User: The target is the YprB ribonuclease H-like domain-containing protein from Candidatus Woesearchaeota.

Target sequence: MLRESFIFLPKVQQTTERNIWAQASDWNAFLDKPKIKGFSPRRKEQADGVVKQAREATLQDDARKLARLFPRNAHWRLYDQFKGNAAFLDIETSYPGTVTLVGIFDGKETKSFIHGYNLDRHTLSEELAKYQMVVTFNGASFDIPVLKHYFQLPFDMPHVDLKNVCTRVGLTGGLKSIEKQLGIARSESIKHVRGEDAAELWRCWKATGDKDFLDMLITYNEEDCVNLPRIASYAIPSLWESLRTPHP

Starting minibinder sequence: MARRRRSEIEDRFIKAFAQLLYLRNQGRGRDELDERMELLGDYVSEMSPETRARFREALEIVIRR

Here is the predicted structure of the unmutated complex.
Amino acid sequence: MLRESFIFLPKVQQTTERNIWAQASDWNAFLDKPKIKGFSPRRKEQADGVVKQAREATLQDDARKLARLFPRNAHWRLYDQFKGNAAFLDIETSYPGTVTLVGIFDGKETKSFIHGYNLDRHTLSEELAKYQMVVTFNGASFDIPVLKHYFQLPFDMPHVDLKNVCTRVGLTGGLKSIEKQLGIARSESIKHVRGEDAAELWRCWKATGDKDFLDMLITYNEEDCVNLPRIASYAIPSLWESLRTPHP
Amino acid sequence: MARRRRSEIEDRFIKAFAQLLYLRNQGRGRDELDERMELLGDYVSEMSPETRARFREALEIVIRR
């Protein structure tokens, strides 16, 4: 899907990309053709230059270069290339806008960054520097803006918001609704915890000092992170297939 | 972070609180939820004075939700 994408080319939208696919299946086929129907000689020359930049960045595993080339709403096309070095990220907040917990799943284990203990700009920045991609659910509208503002962190790597991907393939609703539609189970102790409950759990932890409230919050956050690869493994291929299928 | 030593009555509160979350998210009726909140209140009243003050604050958080 990455090496078959042309959406990053100047003035190329989905209709033009589909026209390219009728003539060239991938970047190498595009570069091998001297002419593309619908492209002037000058436009083709410009496009070849940009395709070569994307091919070089891909060969060098330069995820940040590809994030600059691709439209933000197309970063999901980078997932298969970079999923082996991605942060599956979810945050929790509490009134009055405190970031209480940042959870990261790296594909093997989860890490929890907890307000008042190990959550600060330096620690989070060092952790995020380990990854070439960030994957979230609804994070374009919430997690990423919150982290950028609260910690003044750059997010210049590719970002995949699975809520946006799921919506485009007909999977609507919140994270728990989509998990149910896909047959993804949660642990018994937190099976029905909701986002509103997460802020409640944090406040109960602070009020009582009883770590079981914090442990419930951490477990909830960890499951939100760990389930993201499972959602991505269905939704991203489905979206790609929908783009390759003819439509009006 | 140091974990507080937990009494049996605090354990009952935690278990009843977890059950309340479960029932609330299942969409159970207000009367049933009110019964569970009363149970939490009963457990708080059985706590030592120091523990009671902290868990009363938690109970108020739950009730106002």

All structures and effects here are computed, not measured by experiment.

Is complex formation with the target favoured or disfavoured by the binder substitution R3H?

Advisor: Neither; formation is predicted to be about the same. Position 3 lies in the binder's N-terminal loop. With either arginine or histidine there, the binder has no reliable placement on the target, so contacts cannot be compared. The starting design remains the parent sequence.

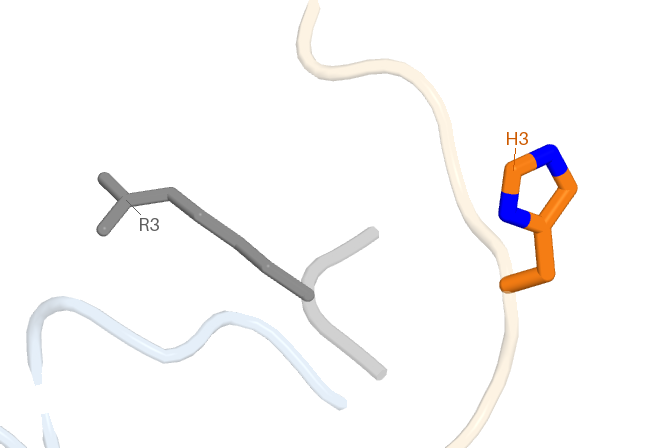
R3H, with the old binder overlaid on the new pose, the old side chain gray and the new one orange; target residues, blue elsewhere, are too distant to appear. Only one of the repeated predictions is pictured each time, with dashes for its possible hydrogen bonds; the discussion ignores those that don't recur across predictions.

User: Would R3Y hurt how this binder sticks to the target?

Advisor: No, likely no real effect. An aromatic ring in place of the loop's positive charge leaves the pose just as uncertain, and the parent sequence stays.

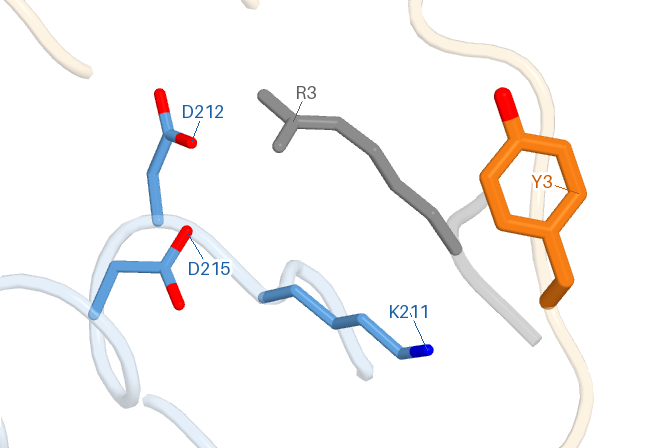
R3Y, with target residues K211, D212 and D215.

User: True or false: compared with the parent sequence, I61K changes binding very little.

Advisor: False; predicted binding deteriorates. This step puts a charge in place of a hydrophobic side chain in binder helix 3. That may cost useful packing, but neither version docks clearly enough to tell. I61 stays.

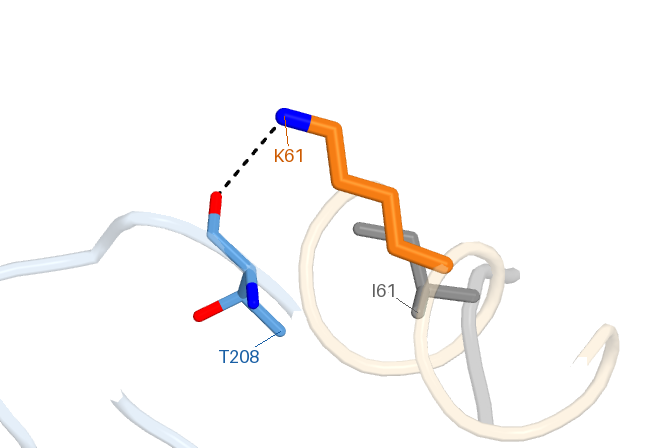
I61K, with target T208 and the old binder overlaid on the new pose.

User: Assess whether R54F damages binding to the target.

Advisor: It does; modelled binding suffers. Phenylalanine removes the charge and side-chain hydrogen-bond donors from this position in binder helix 3. Without a dependable pose for either version, contacts cannot explain the loss. R54 stays.

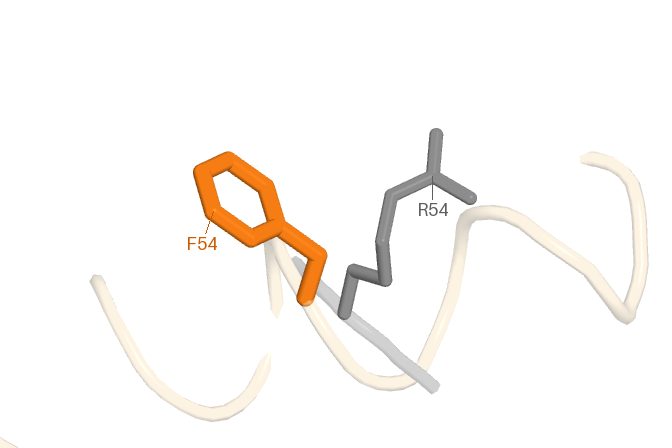
R54F, with the old binder overlaid on the new pose and no target residue near enough to draw.

User: Is complex formation favoured or disfavoured by R4S?

Advisor: Neither; the prediction hardly moves. Trading this binder loop arginine for a small, neutral serine leaves the docking unresolved, and the substitution is not kept.

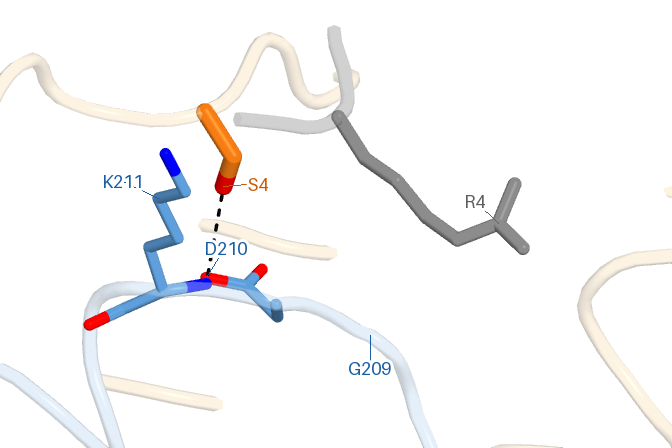
R4S, with target G209, D210 and K211 and the old binder overlaid on the new pose.

User: Would F55Y hurt how the binder sticks?

Advisor: No, it is predicted to help, actually. The binder now takes a well-defined pose, with Y55 in helix 3 resting against target T208 and D210 and hydrogen bonding to D210. Tyrosine adds only a hydroxyl to phenylalanine, so that bond plausibly helps settle the binder in place. F55Y joins the parent sequence.

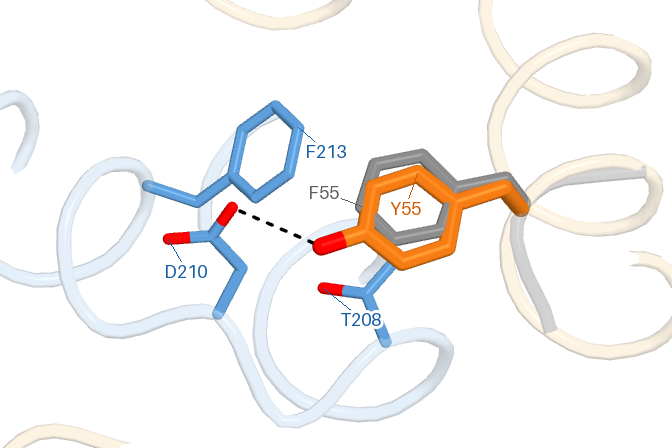
F55Y, with target T208, D210 and F213.

User: True or false: compared with the parent sequence, M1F changes binding very little.

Advisor: True, as computed. In the binder's opening loop, M1 already lies against target Y117, W205, K211 and L214. Phenylalanine keeps these and reaches target I114, while binder F17 loses contact with target L201. The gain and loss may cancel, and M1 stays.

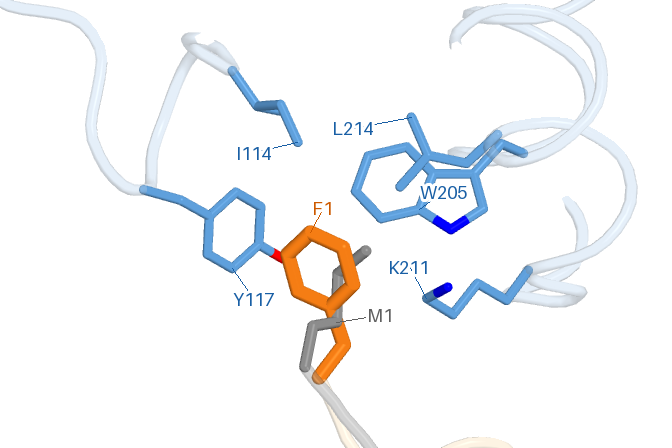
M1F, with target I114, Y117, W205, K211 and L214.

User: Assess whether V62I damages binding.

Advisor: It doesn't; predicted binding improves. In binder helix 3, valine only grazes target E200 and C204, whereas isoleucine sits against C204, its extra carbon probably filling a small gap. Binder F17 also shifts from target C204 to E200, and binder R3 loses its salt bridge to target D212. V62I is carried forward.

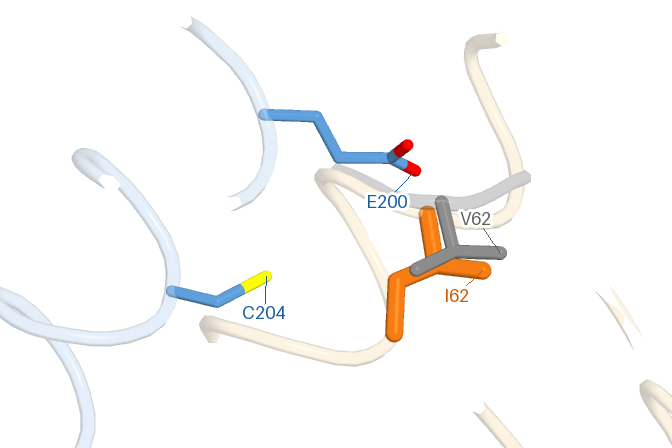
V62I, with target E200 and C204.

User: Is complex formation favoured or disfavoured by Q26S?

Advisor: Strongly disfavoured, in the prediction. Q26 in binder helix 1 makes no consistent target contact, yet with serine the pose becomes unreliable. Contacts don't explain this, though serine's lower helix propensity might contribute. Q26 stays.

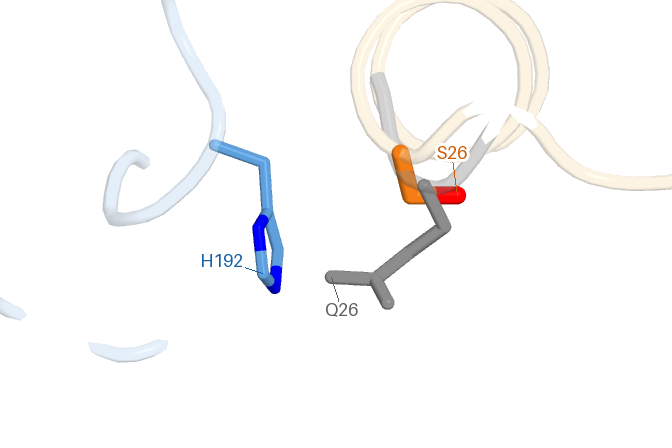
Q26S, with target H192 and the variant overlaid on the earlier pose.

User: Would I62M hurt how the binder sticks?

Advisor: Yes, it's predicted to hurt badly. Methionine gives up isoleucine's packing against target C204 and merely brushes E200, suggesting that a compact, branched side chain fits better than a long, flexible one. Binder F17 moves from target E200 back to C204, and binder I61 meets E200. Binder R65 loses its hydrogen bond to the backbone of target E196 and nears the similarly charged target R194. I62 stays.

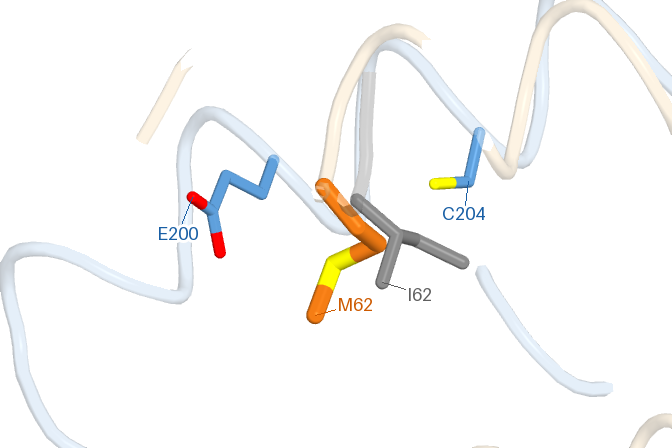
I62M, with target E200 and C204.

User: True or false: compared with the parent sequence, N25D changes binding very little.

Advisor: False; computed binding improves. N25 in binder helix 1 hydrogen bonds to target D197 and the H192 backbone, and leans on R194. Aspartate instead forms a salt bridge with target K176 while touching and hydrogen bonding to H192. The new charge pair is a likely source of the gain.

Binder R65 again loses its bond to target E196 and approaches R194, so that shift alone is unlikely to explain the I62M result. N25D enters the parent sequence.

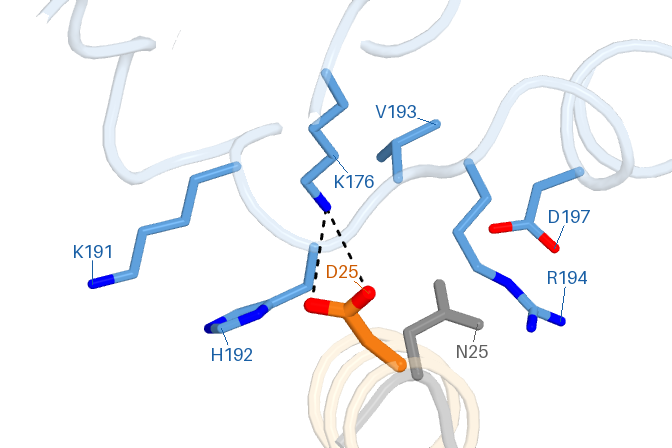
N25D, with target residues including K176, H192, R194 and D197.

User: Assess whether D25Y damages binding.

Advisor: It does; binding is expected to suffer greatly. The binder no longer docks convincingly. A neutral tyrosine cannot replace aspartate's salt bridge to target K176, and its ring may be too bulky beside target H192. D25 stays.

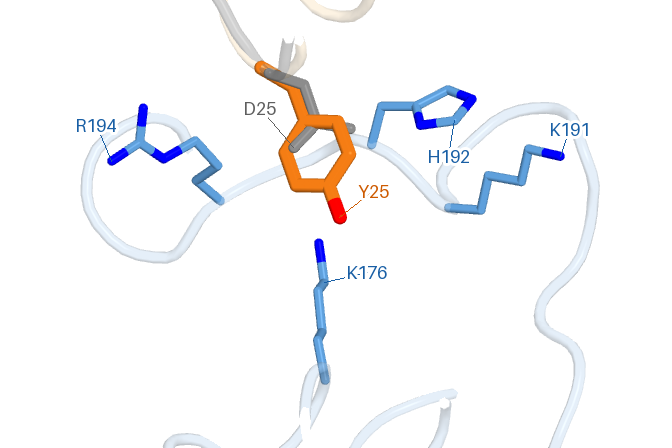
D25Y, with target K176, K191, H192 and R194.

User: Is complex formation favoured or disfavoured by R24K?

Advisor: It is predicted to be heavily disfavoured. R24 in binder helix 1 forms salt bridges with target D197 and E200, and with lysine no trustworthy pose emerges. Since the charge is unchanged, arginine's reach and broad guanidinium group probably matter for spanning these carboxylates. R24 stays.

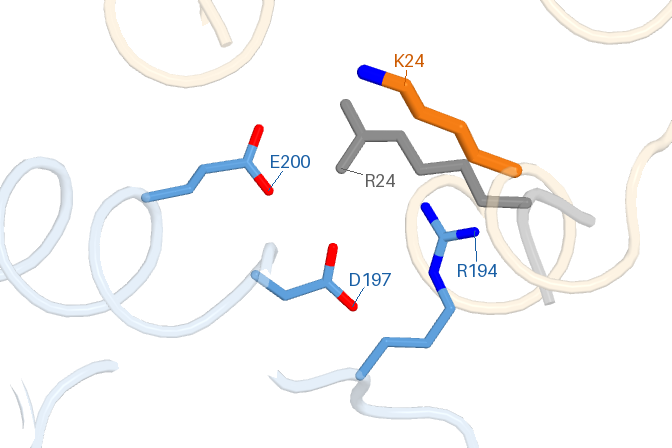
R24K, with target R194, D197 and E200 and the variant overlaid on the earlier pose.

User: Would F17M hurt how the binder sticks?

Advisor: Yes, the predicted loss is large. F17 in binder helix 1 nestles against target E200, L201 and F213, while methionine leaves the binder's placement uncertain. Both are hydrophobic, so this patch seems to prefer a broad, rigid ring. F17 stays.

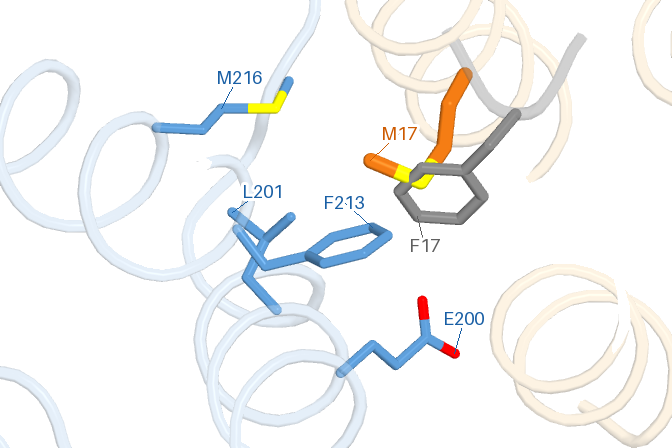
F17M, with target E200, L201, F213 and M216.

User: True or false: compared with the parent sequence, R54T changes binding very little.

Advisor: False; modelled binding deteriorates sharply. Binder R54 lies along target T208 and hydrogen bonds to its backbone, and the threonine variant has no clear pose. Threonine is probably too short for that bond, and the earlier phenylalanine cannot donate it, so both steps suggest a need for a long donor. R54 stays.

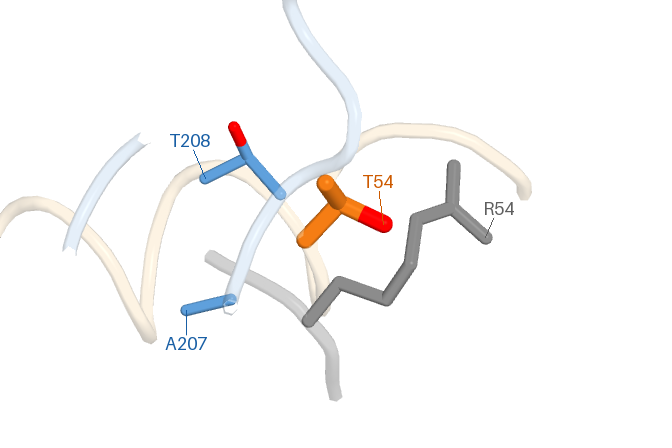
R54T, with target A207 and T208.

User: Assess whether R6K damages binding.

Advisor: It doesn't; predicted binding improves. R6, in the binder's N-terminal loop, has no lasting target contact, whereas lysine rests on target D210 and forms salt bridges with D210 and D212. Its smaller charged tip may fit this acidic patch better. The same exchange is costly at binder position 24, so its value depends on the site. R6K is kept.

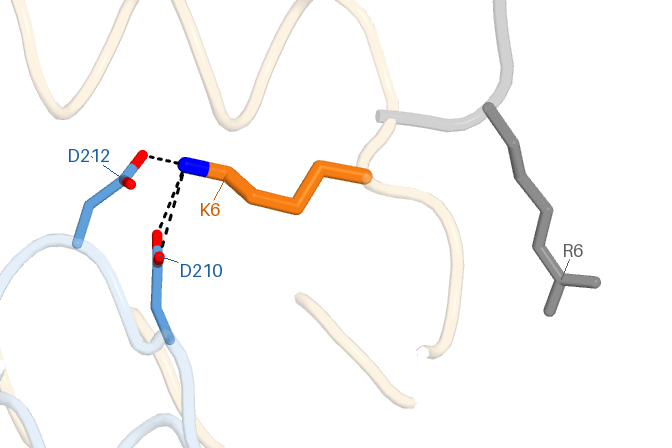
R6K, with target D210 and D212 and the old binder overlaid on the new pose.

User: Which design comes out best overall?

Advisor: The one carrying R6K, N25D, F55Y and V62I. It is predicted to bind far better than the start, with a confidently modelled interface.

Final sequence: MARRRKSEIEDRFIKAFAQLLYLRDQGRGRDELDERMELLGDYVSEMSPETRARYREALEIIIRR

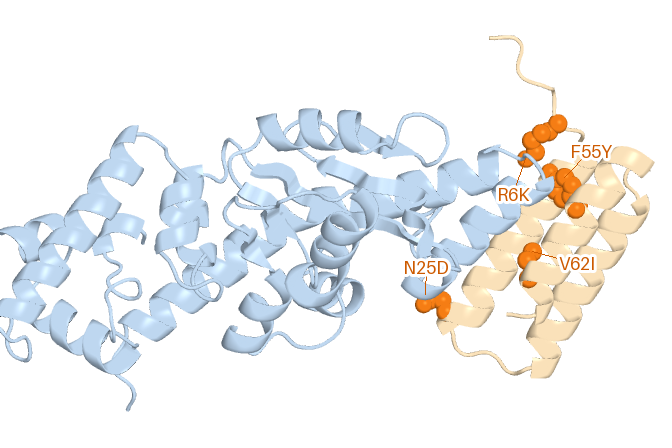
The whole final complex, with the target pale blue, the binder pale orange and side chains that differ from the start as orange spheres.

User: What does this target want from a binder?

Advisor: The predictions favour close packing bordered by well-matched charges. Binder helix 1 supplies an aromatic F17 against target L201 and F213, with binder F13 and I14 also covering F213, though neither is varied here. The preferred charges are an arginine at binder position 24 for target D197 and E200, an aspartate at 25 for target K176 and H192, and a lysine at loop position 6 for target D210 and D212.

In binder helix 3, they favour a long hydrogen-bond donor at 54 for the backbone of target T208, a tyrosine at 55 for target D210, and isoleucines at 61 and 62 against target R203 and C204, respectively.

They argue against lysine at binder position 61, phenylalanine or threonine at 54, a bulky neutral ring at 25, and serine at 26. They also warn against assuming that similar side chains are interchangeable: lysine at 24 and methionine at 17 or 62 preserve charge or hydrophobicity, yet each greatly weakens predicted binding.